The target, UPF0225 protein Deima_1782 from bacteria: MSTFSASTYPPFKPCPCGSGRSYSACCAPRHDGSRPAETAEALMRSRYSAYVLNIEPYIRASWHPDTCPEDLLLNDGTKWLSLKITGTEAGGPDDERGTVSFDAMYHLHGRKRRLRERSEFTRLNGAWVYVDGVIS

The starting binder, an 86-residue minibinder: DRYKELFSEAMDLIKEETESVKDEKERALMIEFAIAYVNSNLAKLAGKNVDFSYAYKLGEKKLSPENRKLYRRIIRKIKYIFNRRL

The predicted pose of the binder on its target:
Amino acid sequence: MSTFSASTYPPFKPCPCGSGRSYSACCAPRHDGSRPAETAEALMRSRYSAYVLNIEPYIRASWHPDTCPEDLLLNDGTKWLSLKITGTEAGGPDDERGTVSFDAMYHLHGRKRRLRERSEFTRLNGAWVYVDGVIS
Amino acid sequence: DRYKELFSEAMDLIKEETESVKDEKERALMIEFAIAYVNSNLAKLAGKNVDFSYAYKLGEKKLSPENRKLYRRIIRKIKYIFNRRL
């Protein structure tokens, strides 16, 4: 079981992913490895929360090794503001592949900006991992 | 649209990172080459074949060691803007 340094983010605070659940009830178990993501959407939410909380080891561990960039830039001043899941295709508990479409708002260099992505996920050794995405 | 948003983000980055460069000639060169790199990325996004090595080679030859290091960091951040994923 892979465990990553737990964030100092308060466990009862709303999860950064915007699910409406507390961090401890939502993404924290993915980050600490006690309950890996069961669906592609759960993985997407946990990856987003890891970007918010700057948990680089989790971001890398949840990225397919064939597509994970060698150089990952996290401390670039981006402040993530919100995540909205806009659609999913497959990616359920019994699926081997899935997609998650989302709209993420961020603030950088004095402006609010938006990342829209349709992300592809697959199982690797039974665990969901991010493969790549199409930006729109 | 996405092209305008990417251009805008990259221009804000270039302005912020180069504002403190004291040597006016080197600052102007860094801006010129960084913008060329942005336009190359936009062209690649539009489906054109693009050679990115030009931006690295010219910046390296004409900048002090300190400003060359800063320029490389700017180029890395522009690359990230165009490849950002979650």

At the site, the binder's first helix lay across target Tyr106, His109, Arg111, Arg113 and Ile135, while its fourth met target Asp71 and Leu73. The binder's tail ended in Leu86, which sat in a pocket lined by target Met44, Tyr48, Tyr51, Trp80, Phe102 and Leu115. Every structure and binding effect described here was computed, not measured.

## Round 1

When R2V, E16Y and R73Y went into the binder, predicted affinity rose. Binder Val2 gave up arginine's hydrogen bond to the target's Ile135 backbone but nestled against Ile135 and Ser136. Binder Tyr16 rested on target His109, which glutamate had only grazed, and binder Tyr73 made no lasting contact. Better nonpolar packing may explain the gain. All three were carried forward into the working design.

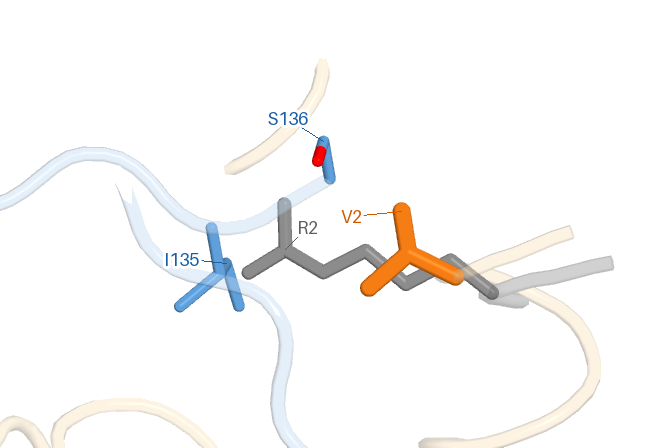
R2V beside target Ile135 and Ser136, with the old side chain gray, the new one orange and target residues blue. In every panel, a dashed line is a polar contact in that particular model; only those that persist from model to model count as bonds in the text.

## Round 2

With E9Q, R76K and R84D included, the binder was predicted to fall far below the working design. No reliable bound structure emerged. Binder Glu9 and Arg84 had both hydrogen-bonded to target Tyr106, and binder Arg76 had paired with target Asp71. Lysine kept that positive charge, but the other substitutions removed or reversed a charge near Tyr106, perhaps unsettling it.

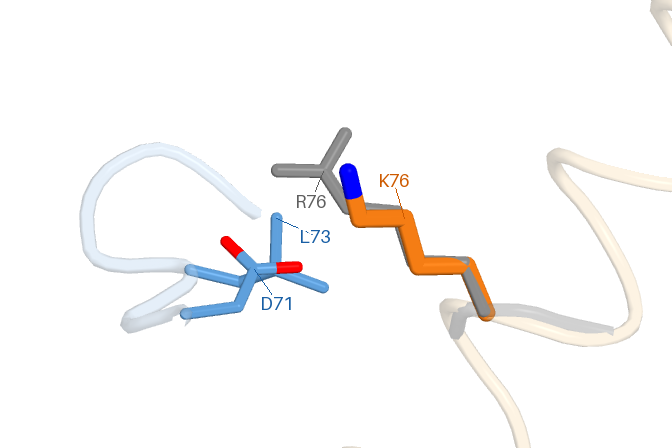
R76K laid onto the earlier design's pose, with target Asp71 and Leu73.

## Round 3

As for S8D and L86W, predicted binding suffered badly. The binder could not be placed with confidence. Its Ser8 had hydrogen-bonded to target Arg113, and its Leu86 had occupied the pocket, where tryptophan's double ring may have been too bulky.

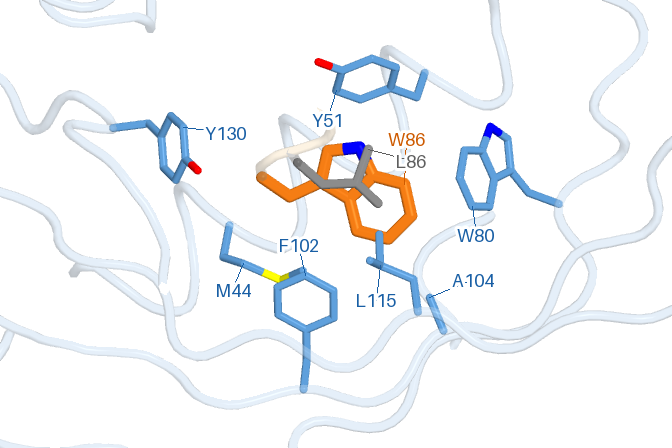
L86W among target Met44, Tyr51, Trp80, Phe102 and Leu115.

## Round 4

The mutant carrying E9Y and D12E was classed as strongly affinity-reducing in the prediction. In the first helix, binder Tyr9 still leaned on target Arg113 but lost glutamate's hydrogen bond to target Tyr106. Binder Glu12 kept a salt bridge to target Arg111 but not to Arg113, which also lost its bonds to binder Glu5 and Ser8. The polar network around Arg113 had apparently unravelled.

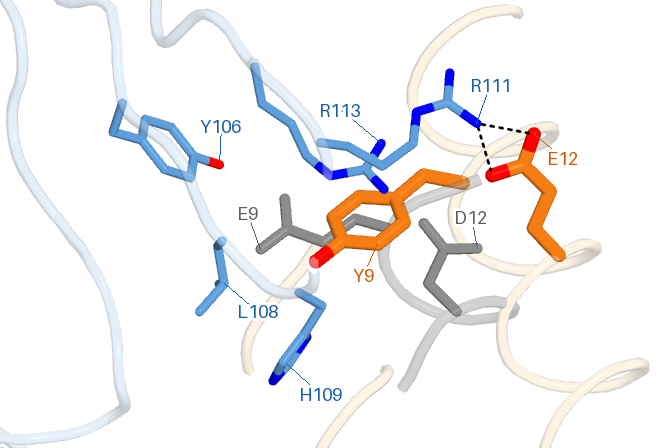
E9Y and D12E with target Tyr106, His109, Arg111 and Arg113.

## Round 5

D12E and R85A seemed to diminish predicted affinity sharply. The modelled complex was too uncertain to read. Binder Arg85 had stretched across target Glu117, Tyr130, Gly133 and Ile135, a surface alanine is too short to cover, although lengthening binder Asp12 may also have contributed.

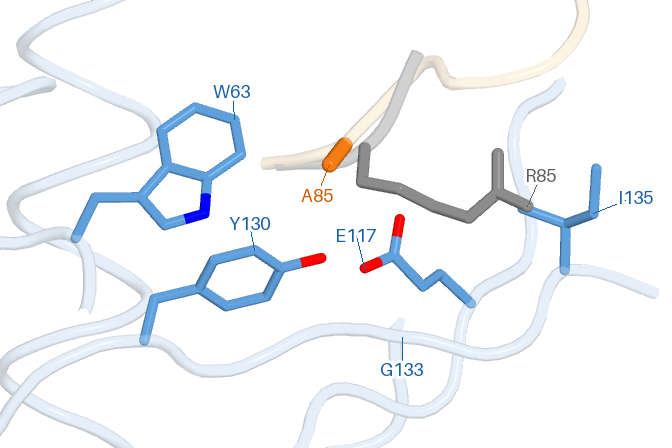
R85A with target Glu117, Tyr130, Gly133 and Ile135.

## Round 6

Putting in E5D, D12E and L86P caused a steep fall in predicted affinity. Binder Pro86 stayed in the pocket but lost the backbone hydrogen bonds to target Arg47 and Glu117; proline has no amide hydrogen to donate. Binder Glu12 kept its salt bridges, whereas binder Asp5 traded its bridge to target Arg113 for packing and backbone bonds. The first helix also lost its packing against target Tyr106 and His109, suggesting a shift.

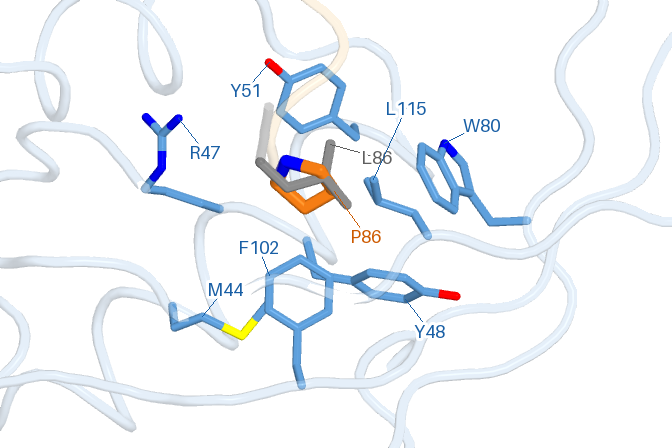
L86P among target Arg47, Tyr48, Tyr51, Trp80 and Phe102.

## Round 7

So long as it carried L6F and L86F, the binder was expected to trail the working design badly. No trustworthy binding geometry was found. Binder Leu6 had only brushed target Ile135, so suspicion fell on the pocket, where a rigid ring may have fitted less well than leucine.

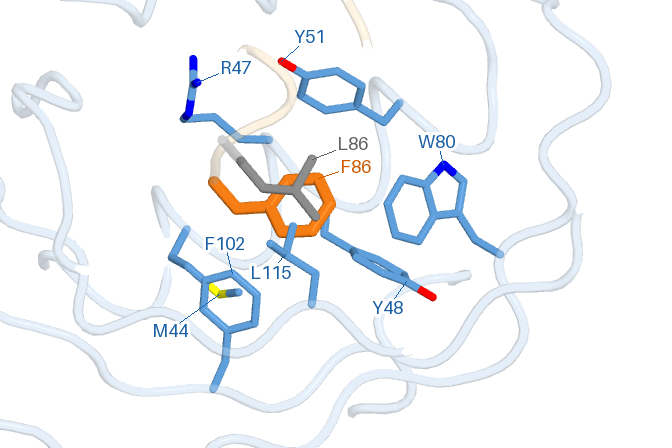
L86F among target Tyr48, Tyr51, Trp80, Phe102 and Leu115.

## Round 8

In the case of L45S and L86E, computed binding suffered heavily. The binder found no dependable placement. Glutamate at its position 86 would bring a charge into a largely nonpolar pocket, which is usually costly. Binder Leu45, in the second helix, had made no lasting target contact, though serine there might have weakened the fold.

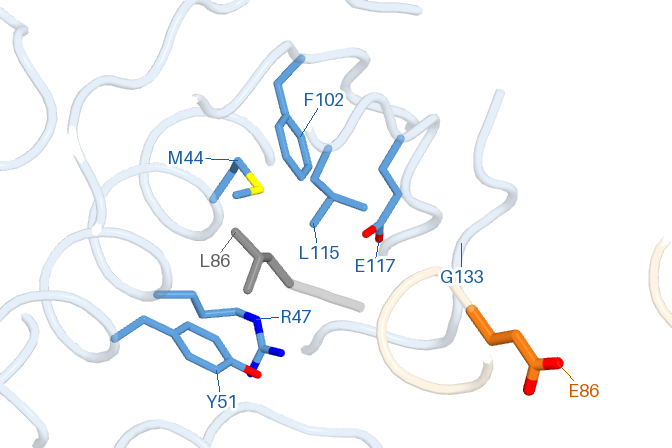
L86E laid onto the earlier design's pose, with target Arg47, Tyr51, Phe102 and Glu117.

## Round 9

The prediction classed L6E, Y16L and R84L together as severely affinity-reducing. The resulting structure was too doubtful to interpret. Binder Arg84 had lain against target Trp80 and Tyr106, and leucine could not reproduce its hydrogen bond to the latter. The binder also lost the ring facing target His109 and gained a charge near target Ile135.

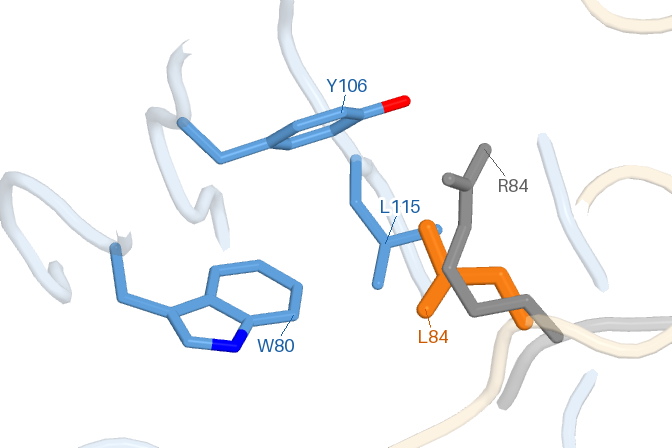
R84L with target Trp80, Tyr106 and Leu115.

## Round 10

L6Q, S8D and L45I appeared to diminish predicted affinity. Although aspartate might be expected to attract arginine, binder Asp8 only skimmed target Arg113, losing serine's hydrogen bond. Binder Gln6 remained peripheral and binder Ile45 made no lasting contact. Elsewhere, binder Leu13 and Arg84 stopped packing against target His109 and Tyr106, respectively.

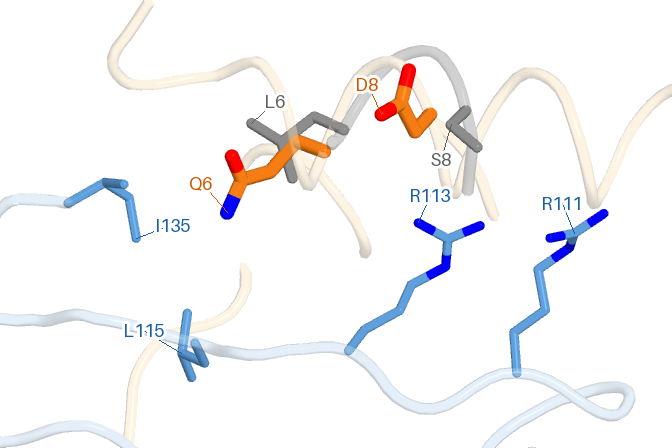
S8D and L6Q with target Arg111, Arg113, Leu115 and Ile135.

## Round 11

When L13A and K44Y were introduced, predicted affinity rose. Binder Ala13 largely gave up leucine's contact with target His109, and position 44, in the binder's second helix, stayed clear of the target. The new contacts came from the fourth helix: binder Lys77 hydrogen-bonded to target His109, while binder Tyr73 and Arg76 settled against target Leu73 and Asp71, respectively. Alanine may have made room, but its effect was not isolated. Both substitutions joined the working design.

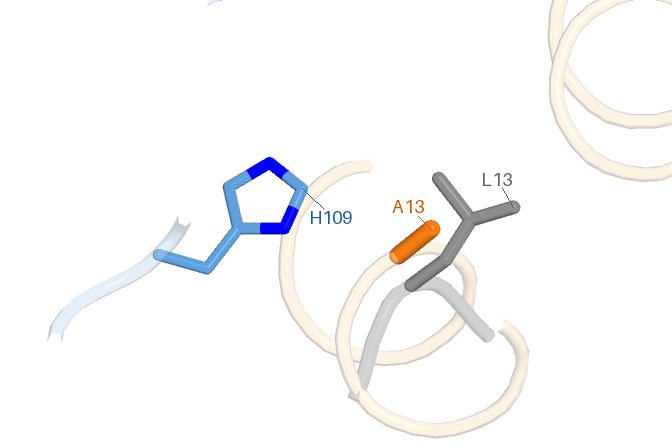
L13A beside target His109.

## Round 12

With K4A and Y71F included, the binder was predicted to track the working design closely. These positions, in its first and fourth helices, made no lasting target contact before or after, which fitted the neutral result. Neither substitution was kept.

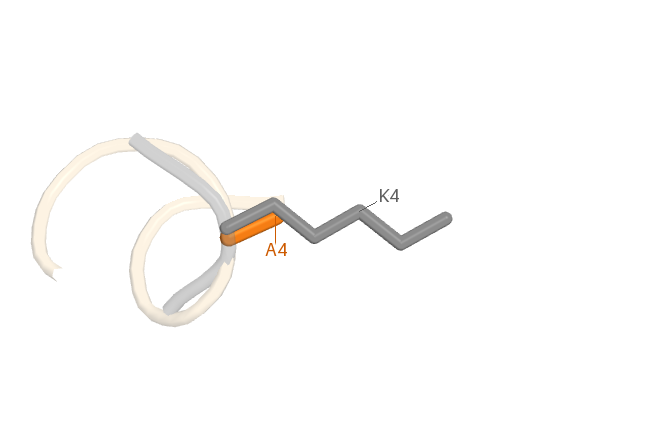
K4A, with no target residue near enough to draw.

## Round 13

On the matter of S8K, D12T and R76V, predicted binding suffered greatly. Binder Lys8 brought a like charge toward target Arg113 and lost serine's hydrogen bond. Binder Thr12 still hydrogen-bonded to Arg113, but aspartate's salt bridges to it and to target Arg111 were gone. Binder Val76 lost the bridge to target Asp71. Weaker charge pairing on both helices was the likely cost.

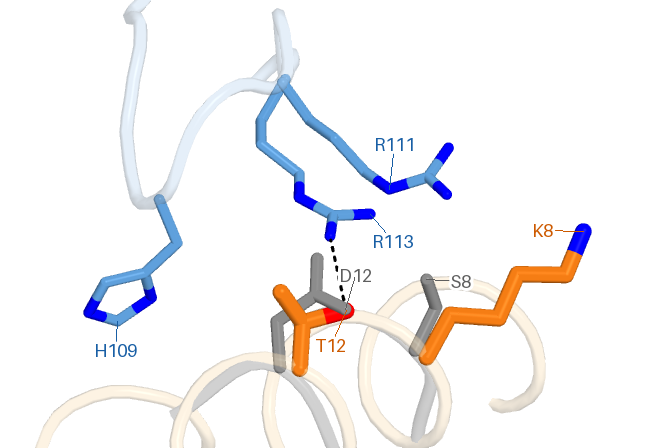
D12T and S8K with target His109, Arg111 and Arg113.

## Round 14

The V2D, A13Q and R76T mutant was computed to be strongly affinity-reducing. Binder Asp2 abandoned valine's packing on target Ile135 and Ser136, and binder Thr76, short and neutral, no longer reached target Asp71. Binder Gln13 only grazed target His109, as alanine had. Binder Tyr73, Lys77 and Tyr80 also lost contacts, suggesting a loosened fourth helix.

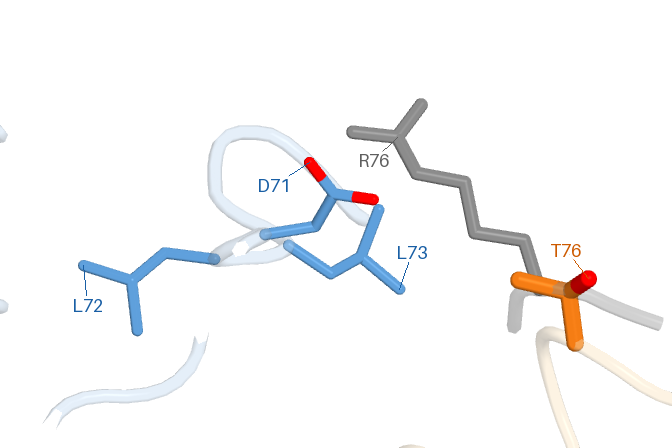
R76T with target Asp71, Leu72 and Leu73.

## Round 15

Y16Q, R76N and L86R seemed to cut predicted affinity drastically. No credible complex was obtained. The binder had lost the ring against target His109 and the charge facing target Asp71, and arginine at its position 86 was probably too long and polar for the pocket.

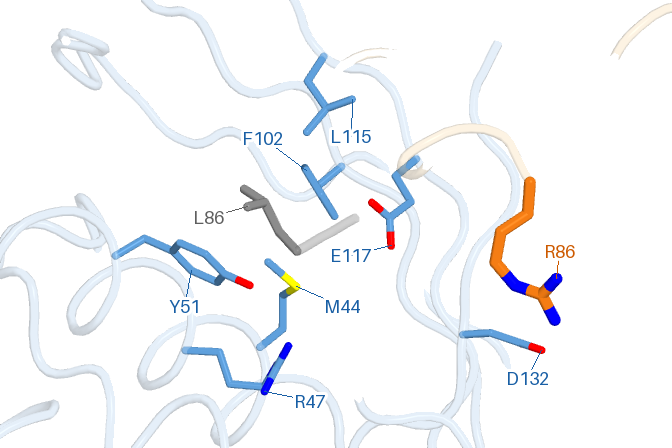
L86R laid onto the earlier design's pose, with target Arg47, Tyr51, Phe102 and Glu117.

## Round 16

Once E9Y, D12L and L86I were put in, predicted affinity dropped steeply. Binder Ile86 kept leucine's pocket contacts and added target Met44, Tyr48 and Arg47, so its contacts did not explain the loss. The first helix was the likelier source: binder Tyr9 lost the hydrogen bond to target Tyr106, and binder Leu12 could not form salt bridges with target Arg111 or Arg113.

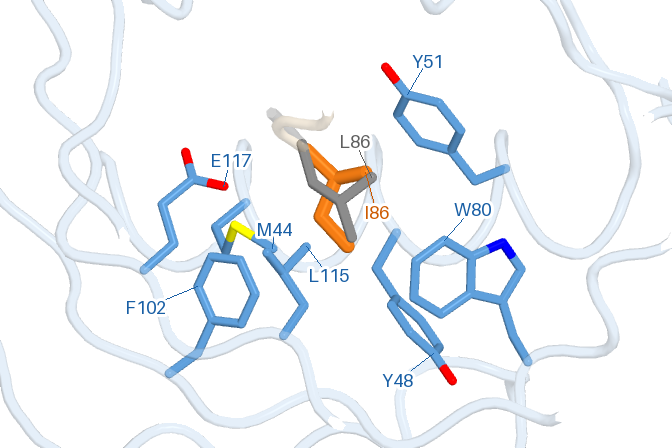
L86I among target Met44, Tyr48, Tyr51, Trp80 and Phe102.

## Round 17

Carrying D12E, R76Y and K77E, the binder was expected to underperform the working design by a wide margin. Binder Glu12 preserved aspartate's salt bridges, but binder Tyr76 offered target Asp71 a hydrogen bond in place of a charge pair. Binder Glu77 still bonded to target His109 but lost lysine's contacts with target Leu73 and the Asp76 backbone. This acidic target loop probably favored positive partners.

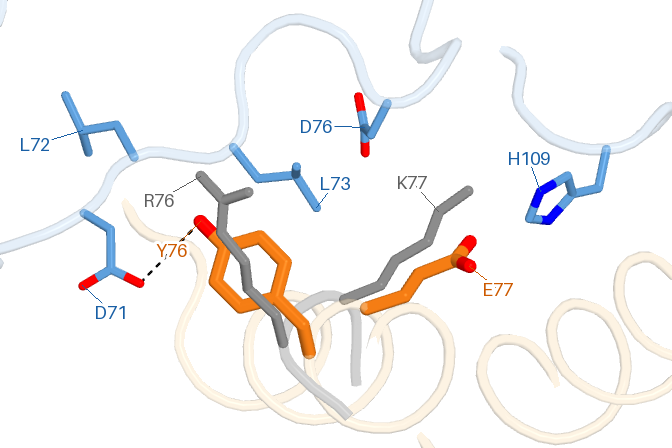
R76Y and K77E with target Asp71, Leu73, Asp76 and His109.

## Round 18

As for Y73H and L86D, modelled binding suffered severely. The binder's position could not be established. Its Tyr73 had rested on target Leu73, for which histidine is a more polar partner, and short, charged aspartate at binder position 86 was probably ill suited to the pocket.

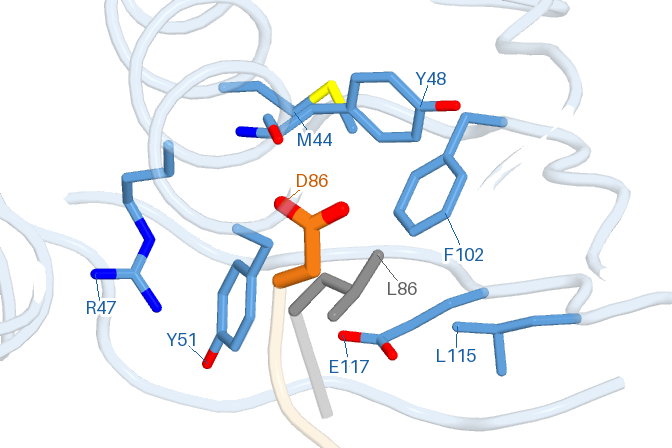
L86D among target Arg47, Tyr48, Tyr51, Phe102 and Glu117.

## What the predictions favor

The best design overall came from round 11 and combined R2V, L13A, E16Y, K44Y and R73Y: DVYKELFSEAMDAIKYETESVKDEKERALMIEFAIAYVNSNLAYLAGKNVDFSYAYKLGEKKLSPENRKLYRYIIRKIKYIFNRRL

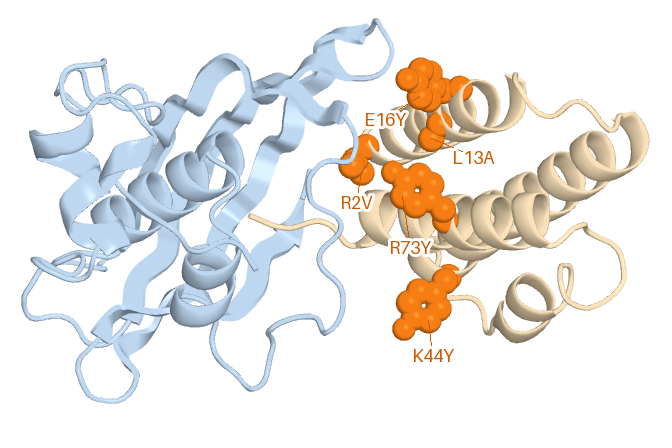
The final complex, with the target pale blue, the binder pale orange and side chains that differ from the start as orange spheres.

Substitutions always came in groups, so preferences at single positions are inferences. At the binder's tail, the predictions favor a medium-sized aliphatic residue in the target's aromatic pocket, as Leu86 provided, with a backbone free to hydrogen-bond to target Glu117. Beside it, they favor binder Arg85 lying across target Tyr130 and Ile135, and binder Arg84 bonding to target Tyr106.

On the first helix, they favor binder Glu5, Ser8, Glu9 and Asp12 as acidic and polar partners for target Tyr106, Arg111 and Arg113. Every variant with glutamate at position 12 fared worse, even when its salt bridges survived. Binder Val2 suited target Ile135, while binder Tyr16 and a small residue at position 13 suited target His109. On the fourth helix, the predictions favor positive Arg76 and Lys77 facing the target loop from Asp71 to Asp76, with binder Tyr73 and Tyr80 covering its leucines.

They argue against charges, aromatic rings or proline at binder position 86, against shortening the tail's arginines, and against removing the charges that pair with the target's arginines and Asp71.